Fitting a nanobody to a DUF4194 protein

A protein surface that mixes charged loops with greasy strands asks two things of a binder at once. Polar groups that lose their water need hydrogen-bond partners in return, while nonpolar side chains need something of matching shape to lie against. Our site, on a DUF4194 domain-containing protein from Pseudomonadota, poses both problems, and the binder is a nanobody of 120 residues. All the structures and binding effects here come from computation, with nothing measured.

The target sequence is: MTLNETLHAQLSLHALSLERFREIVARLFAVGIVMREEDGVEQRLYDDARRIEACLGDYFQLGGFRLEHNLKGEFFRLYAPGAEVPGLPEDGLEPVPGLRARLSPDFVAAALALRFQYQQGLAEGGSRLTDSGEVLTRFEELSATLQTQLKRALPPTSVERQRLLNELKRHRLIRLAANFSMDDEDALLAIRPTILGIISDDMLEAALESEPLAVGSEAAADEEQGDLQGTLDEMPEDALEDSLEAAHKEGSIE

The starting nanobody is: QVQLQESGGGLVQPGGSLRLSCAASGSTFSFDLVGWYRQAPGKQREQVATILSSGITFYADSVKGRFTISRDNAKNTVYLQMNSLKPEDTAVYYCNAILMSRSGSLFESWGQGTQVTVSS

Predicted starting complex, target first:
């Protein structure tokens, strides 16, 4: 029996088309995450992916990838070969450089700053924590955290700052207010719990203890810096970002 | 766009009570989080109390046990009951609401503020 025949049998068992399977796989390769709460398309993809989770896992494992399911957050995250998965041992594979997206030092620093703020929001007894598990913060607080904790600044130009925020949003790490403006330092943003899937407690602690000077993750090509880059490199640019309209949002949070 | 209107501020003696109201009008967005903030002259705005759509509440340490936040969903109104008021509670009190559209976008609105003065 061929792999195709086995796949078709499994999909038929769960009443799923090959087209839907391809759509799930393409979204995971292109974006690295399928999150039920994102929109109506991802809601349907998540619900279907959950029904065939074992089949999807086996498919990706043949390529050396790891598919992780966060039941509480209702999302699947795809990790490239050799990538560090928070809370799990290494897979013993070599990282594949061609599978990594080029992520700027500013992106990595911002992700670390957001992870720090997320931890602070949890430690404060949830006063900034939403029912969906997101931590509310201000754009000014992100800038302050970068400066005080990591000794870095946001990019100097409005264009570069907007690119940074778009990348963070594309990776499902933040939400922006609908009226968000780069000119408003008090502008609201929300840090999503997906940040925990790419920046662990150990990564945060290591980044805060090391000197986060000009030798950030890109300038220092050692293994600790590569782990963050490898985790973040699974996400190619703008494949499926905004193509949805009439979507029902289920308010299941817990 | 949602409009917030605070009311219930005023002058009160130490140990007294006030109830602030924050009424929302306008858009059909539902509240996900409503909070009270305050700002004394020359100081930064600080969070006082918040209430989630689930009913979970949070309070600043300085007001815990004295202030109670509540909501009336039928009236689209949030209240801050302030008891055992102290001169340190003197500030302009602002209502803040965070709303989620059907698309999942966040919207934030602030009220214009209501003055609370606690003096003998």
């Amino acid at each position: 029996m061929t792999l195709n025949e086995t796949l078709h049998a499994q999909l038929s068992l769960h009443a799923l088309s090959l087209e839907r399977f391809r759509e799930i796989v393409a979204r995971l390769f292109a974006v690295g995450i399928v999150m039920r709460e994102e929109d109506g398309v991802e809601q349907r993809l998540y619900d279907d992916a959950r029904r065939i989770e074992a089949c999807l896992g086996d498919y990706f494992q043949l390529g050396g990838f790891r598919l992780e399911h966060n039941l509480k957050g209702e999302f699947f995250r795809l990790y490239a070969p050799g990538a560090e998965v928070p809370g799990l041992p290494e897979d013993g594979l070599e990282p594949v450089p061609g599978l990594r997206a080029r992520l700027s030092p500013d992106f990595v620093a911002a992700a670390l700053a957001l992870r720090f703020q997320y931890q602070q929001g949890l430690a404060e007894g949830g006063s900034r924590l939403t029912d969906s598990g997101e931590v509310l913060t201000r754009f000014e607080e992100l800038s302050a955290t970068l400066q005080t904790q990591l000794k870095r600044a946001l990019p100097p130009t409005s264009v570069e700052r907007q690119r940074l925020l778009n990348e963070l949003k594309r990776h499902r790490l933040i939400r922006l207010a609908a009226n968000f403006s780069m000119d408003d330092e008090d502008a609201l943003l929300a840090i999503r719990p997906t940040i925990l899937g790419i920046i662990s407690d150990d990564m945060l602690e290591a980044a805060l203890e090391s000197e986060p000077l000009a030798v950030g993750s890109e300038a220092a090509a050692d293994e600790e810096q590569g782990d963050l880059q490898g985790t973040l490199d699974e996400m190619p640019e703008d494949a499926l970002e905004d193509s949805l309209e009439a979507a029902h949002k289920e308010g299941s949070i817990e | 766009q949602v409009q917030l209107q605070e009311s219930g501020g005023g002058l009160v003696q130490p140990g007294g009570s006030l109830r602030l109201s924050c009424a929302a009008s306008g858009s059909t967005f539902s509240f996900d989080l409503v909070g009270w903030y305050r700002q004394a002259p020359g100081k930064q705005r600080e969070q006082v109390a918040t209430i989630l759509s689930s009913g979970i509440t949070f309070y600043a340490d300085s007001v815990k046990g004295r202030f109670t936040i509540s909501r009336d969903n039928a009236k689209n109104t949030v209240y801050l009951q302030m008891n055992s008021l102290k001169p340190e509670d003197t500030a302009v009190y602002y209502c803040n609401a965070i709303l989620m559209s059907r698309s999942g976008s966040l919207f934030e609105s602030w009220g214009q503020g209501t003055q609370v003065t606690v003096s003998s």

Residues are numbered sequentially along each chain, with no antibody numbering scheme. In the starting model, the nanobody's CDR2 loop meets the target loop running from G125 to D131. CDR3 lies along the target's R175 to A178 and reaches its L188, A190 and R138. Every mutation is in the nanobody, and each mutant is built from and compared with the best design so far, the incumbent.

Does S54→R compromise binding? Yes, the prediction is that it does. S54, in CDR2, hydrogen-bonds to the target's D131 through both its backbone and its hydroxyl. Arginine might seem a natural partner for an aspartate, but the mutant finds no reliable docking position. Its charge sits at the end of a long chain, probably too far out to replace the serine's close grip.

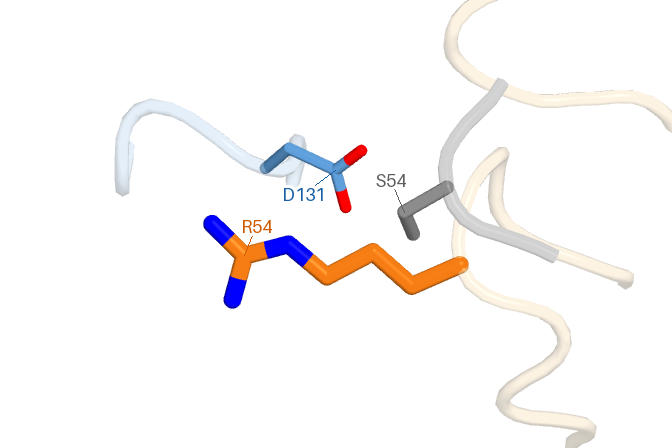
S54→R beside the target's D131, with the old side chain in gray, the new one in orange and target residues in blue. These views use one predicted model apiece and draw its polar contacts as dashes; a bond that most other predictions lack is treated as absent in the text.

Is binding preserved, improved or reduced following S54→N? Reduced, by prediction. Asparagine is much nearer to serine in size and can also donate hydrogen bonds, yet the complex again cannot be modelled with confidence. Taken with arginine, this suggests that the target's D131 suits the particular reach of a small hydroxyl, and that polarity alone is insufficient. S54 stays.

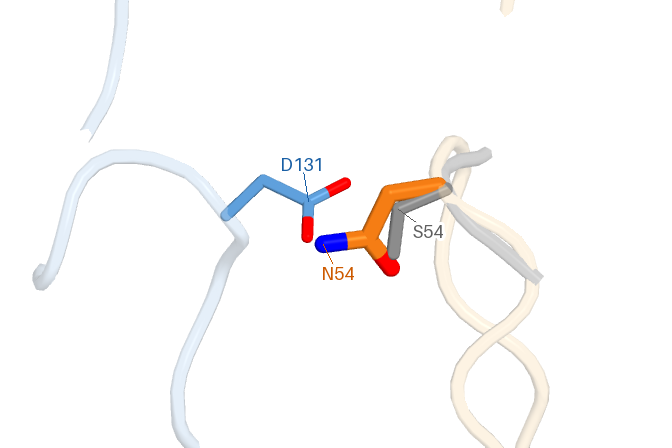
S54→N near the target's D131, with the mutant laid onto the earlier design's pose.

Is F58→Y likely to be harmful to binding? No, it is predicted to be beneficial. The CDR2 phenylalanine rests against the target's G125, G126 and S127, and tyrosine keeps that arrangement. Glycines leave backbone exposed, which may suit a flat ring with a polar edge, though the new hydroxyl shows no hydrogen bond of its own. The gains appear elsewhere: the nanobody's framework Q47 bonds to the backbone of the target's S127, and its M100 and L106 pick up the target's T130 and A177, respectively. This mutant becomes the incumbent.

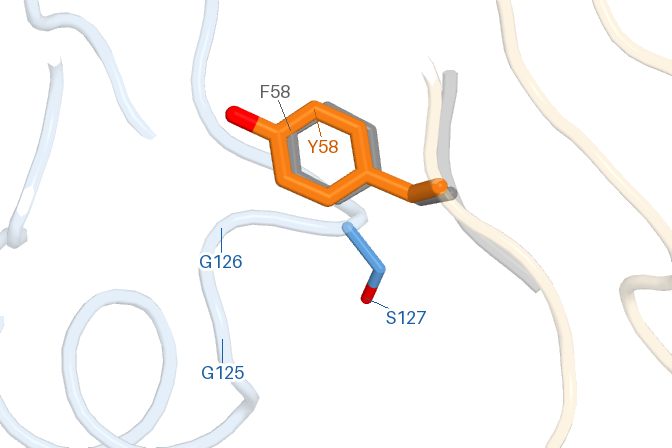
F58→Y against the target's G125, G126 and S127.

Does Y58→I/M100→Y weaken binding? Yes, the computed loss is large. The pair removes the ring from the target's glycine loop and puts a rigid aromatic in CDR3, where flexible M100 touched the target's T130 and E134. No dependable model of the complex emerges. Either mutation could be responsible, and neither is kept.

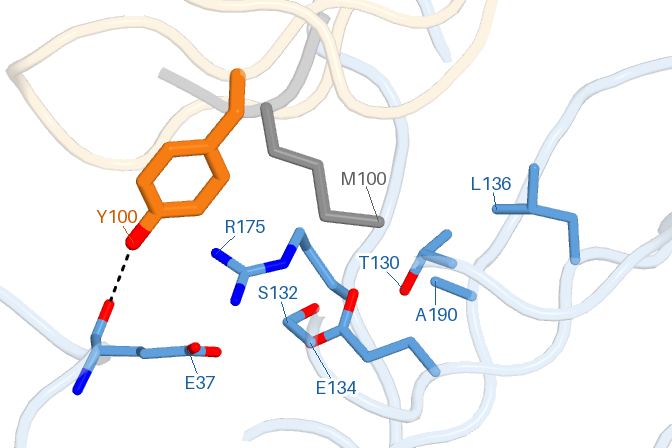
The M100→Y half of the pair, among target residues including T130, E134, L136 and R175.

What happens to binding with M100→L alone? It is predicted to improve greatly. Leucine retains methionine's contact with the target's T130 and trades E134 for R175, while the backbone of the neighbouring nanobody residue S101 gains a hydrogen bond to R175. An arginine's stem is nonpolar, and a compact, branched side chain plausibly nestles against it and helps seat CDR3. The incumbent now carries Y58 and L100.

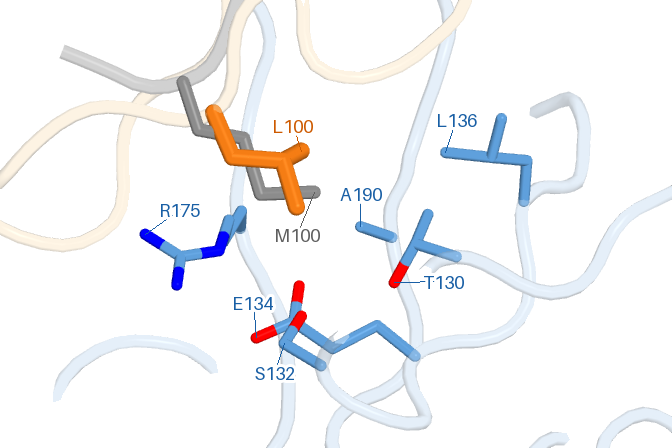
M100→L among target residues including T130, E134 and R175.

Is Y58→L/S105→G likely to do harm? Yes, a great deal in the prediction. In the incumbent, Y58 leans on the target's S127, while S105 in CDR3 only grazes its K169, R175 and L176. The mutant has no convincing bound position. Losing the ring may matter, and glycine may loosen CDR3, but the two effects cannot be separated.

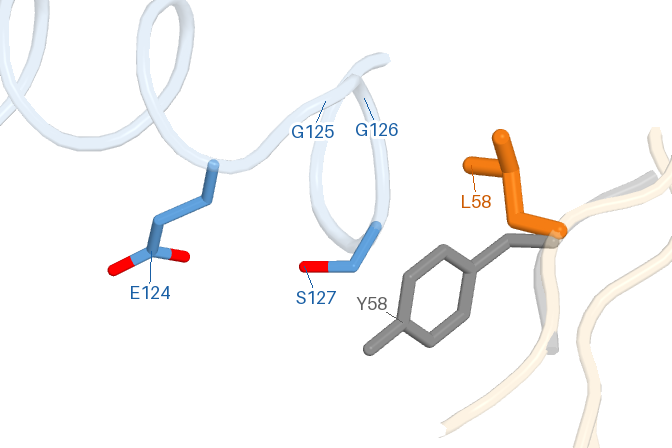
The Y58→L half of the pair beside the target's E124 to S127, laid onto the earlier design's pose.

Does L100→Y compromise binding? Yes, predicted binding is weaker. Tyrosine still touches the target's T130 and R175, and it even adds packing and a hydrogen bond with E134. Around it, however, CDR3 rearranges its contacts. G104 gains a backbone bond to the target's R175, but S101 loses its own, and L106 gives up both its packing on R175 and its backbone bond with the target's L176. The bulkier ring seems to buy a local bond at its neighbours' expense, so leucine remains.

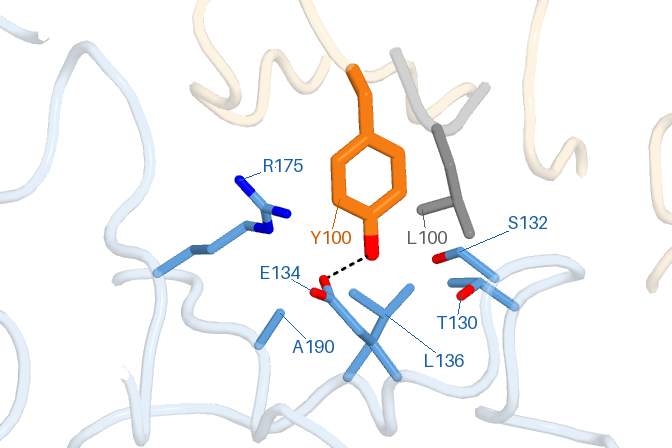
L100→Y among target residues including T130, E134 and R175.

Is binding preserved, improved or reduced following L52→Y/Y58→N? Sharply reduced, according to the computation. L52, in CDR2, was lying against the target's T130 and D131, and Y58 against S127. With a larger residue at one position and a small amide at the other, the nanobody cannot be placed with any certainty. Every mutant lacking a ring at 58 has fared badly, which hints that the ring matters, although each carried a second mutation.

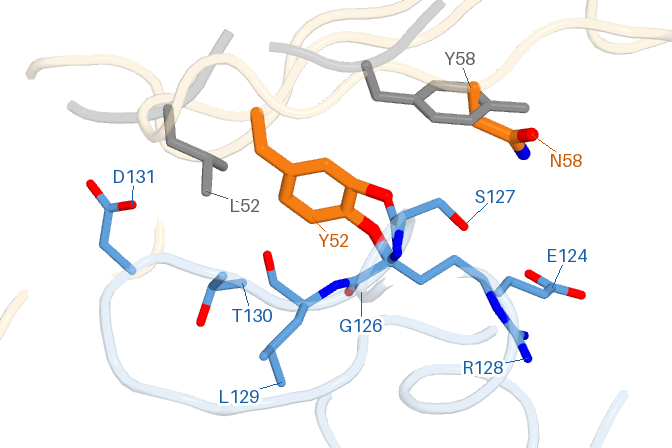
L52→Y/Y58→N along the target loop that includes S127, T130 and D131.

Is I56→V/L106→S likely to be harmful? Yes, it is predicted to be very harmful, and no trustworthy complex results. I56 in CDR2 merely brushes the target's D131. L106 in CDR3 sits against the target's R175, A177, L188, L189 and A190, and its backbone pairs with those of L176 and A178. Serine would leave that largely nonpolar patch poorly covered, making it the likelier culprit, though it is not tested alone.

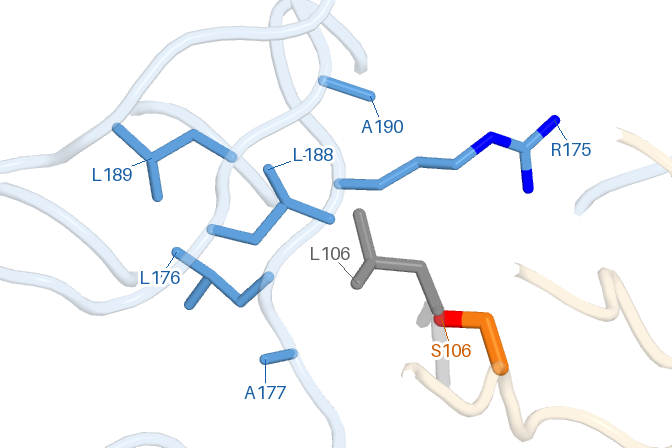
The L106→S half of the pair over the target's R175 to A177 and L188 to A190, laid onto the earlier design's pose.

Does S105→Y/L106→W cost the nanobody any binding? Yes, the modelled drop is steep. The nanobody docks in a different pose, with Y105 against the target's N179. W106 touches the target's R175, L176, A177, L188 and L189, but lacks leucine's contact with A190 and its backbone pairing. The added bulk may prevent this stretch of CDR3 from lying flush along the strand, although the blame cannot be assigned to one ring.

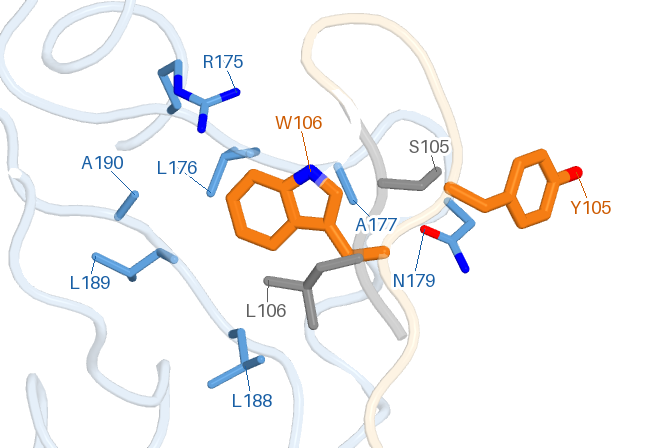
S105→Y/L106→W near the target's R175 to A177, N179 and L188 to A190, with the old binder laid onto the new pose.

How does binding respond to S105→E? It is predicted to fall a long way. The serine makes only glancing contact with the target, and the nearby K169 and R175 might seem to welcome an acid, yet the mutant has no well-defined docking. The contacts do not explain this. Serine may help shape the loop, or there may be little room for a longer, charged side chain.

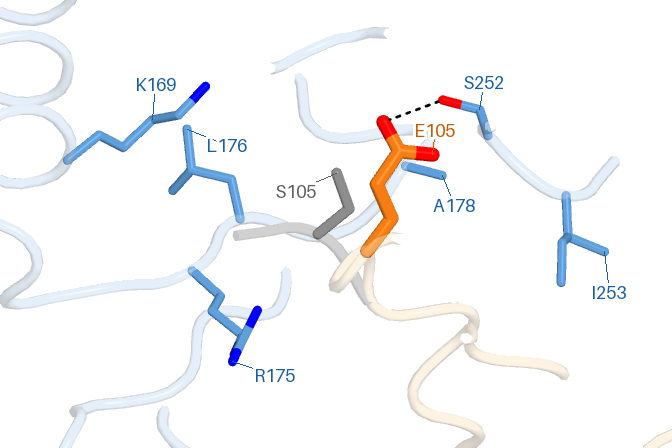
S105→E near target residues including K169, R175, L176 and A178.

Is L52→F/S105→R likely to hurt binding? Yes, severely, the prediction says. Phenylalanine enlarges the side chain facing the target's T130 and D131, while arginine brings a positive charge close to its K169 and R175. The bound arrangement becomes too uncertain to read. Repulsion is possible, but glutamate at 105 also did badly, so length may matter more than charge. The phenylalanine's share is unknown.

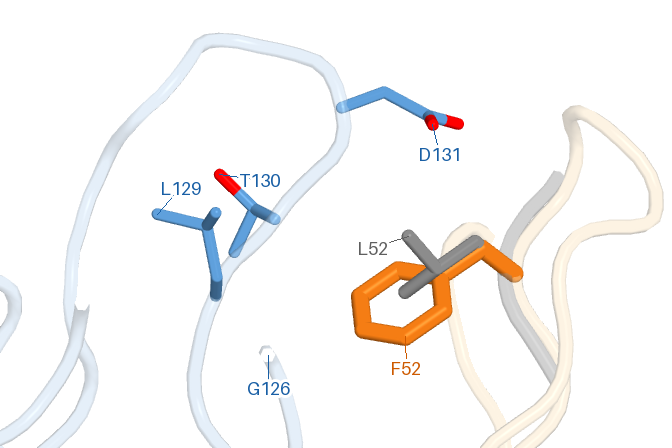
The L52→F half of the pair near the target's G126, L129, T130 and D131, laid onto the earlier design's pose.

Does G104→L compromise binding? Yes, and the computed damage is heavy. In the incumbent, this CDR3 glycine makes a backbone-to-backbone hydrogen bond with the target's L176, and with leucine no credible complex is found. Glycine allows close approach and backbone angles that other residues resist, and the loop probably relies on one or both.

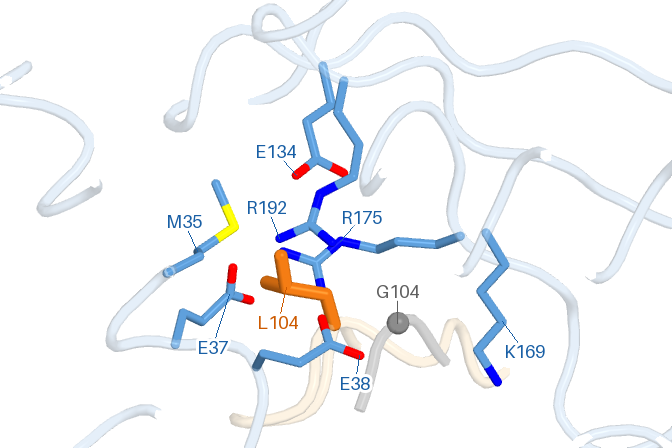
G104→L among target residues including E37, E38, K169 and R175, laid onto the earlier design's pose.

Is binding preserved, improved or reduced following L52→F/I56→R? Improved, by prediction. Where isoleucine scarcely reached the target's D131, R56 forms a salt bridge with it and hydrogen-bonds to the backbone of G126 and L129. F52 keeps the contact with the target's T130 but not D131, and L33 in CDR1 now meets the target's L136. Arginine's reach and multiple donors offer a plausible explanation, though neither mutation is isolated. Both join the incumbent, and F52 is evidently tolerable in this setting.

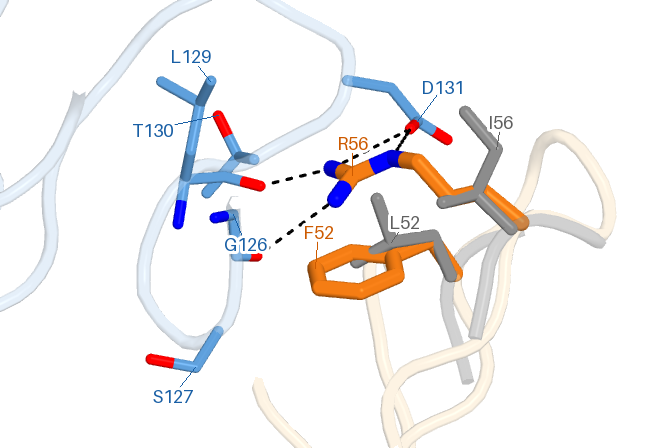
L52→F/I56→R beside the target's G126, S127, L129, T130 and D131.

Is S53→R likely to be harmful to binding? No, it is predicted to be roughly neutral. This CDR2 position keeps its backbone hydrogen bond to the target's D131 but loses the side-chain one, and arginine forms no salt bridge in exchange. In CDR3, S103 also loses a backbone bond to the target's K169. The hydroxyl at 53 appears dispensable once R56 is present, but with nothing gained, the incumbent stands.

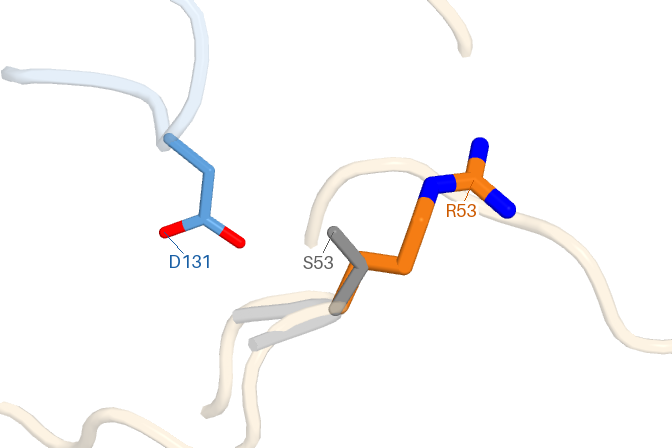
S53→R beside the target's D131.

The best design overall carries L52→F/I56→R/F58→Y/M100→L. Its predicted binding is far better than the starting nanobody's, though the modelled interface is only moderately confident.

Its sequence is: QVQLQESGGGLVQPGGSLRLSCAASGSTFSFDLVGWYRQAPGKQREQVATIFSSGRTYYADSVKGRFTISRDNAKNTVYLQMNSLKPEDTAVYYCNAILLSRSGSLFESWGQGTQVTVSS

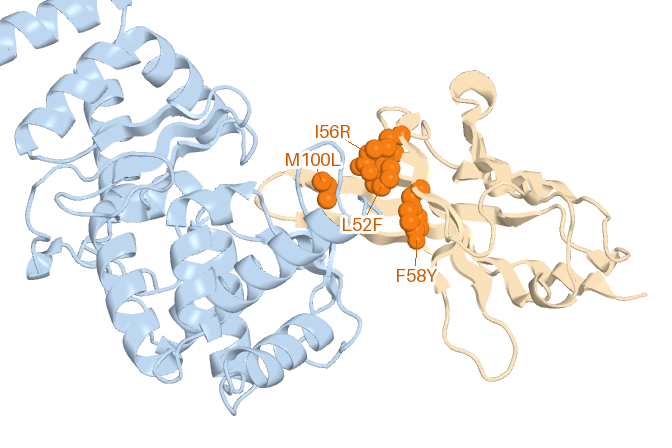
The final complex, with the target in pale blue, the nanobody in pale orange and the side chains that differ from the start as orange spheres.

On the target loop around D131, the predictions favor a small hydroxyl at nanobody position 54, a long positive side chain at 56 paired with phenylalanine at 52, and tyrosine at 58 against the target's S127. Placement seems to matter more than charge alone: arginine belongs to an improved design at 56, makes little difference at 53 and is harmful at 54.

Along the target's strands, the predictions favor leucine at 100 between the target's T130 and R175, and leucine at 106 over its A177, L188 and A190, with the backbone paired to L176 and A178. Glycine at 104 and serine at 105 are best left in place. The nanobody's I98 on the target's L188 and its E108 salt bridge to R138 are present in both the first and final models, but go untested. The changes to avoid are added bulk at 100 or from 104 to 106 and, on the weaker evidence of paired mutations, shrinking L106 or removing the ring at 58.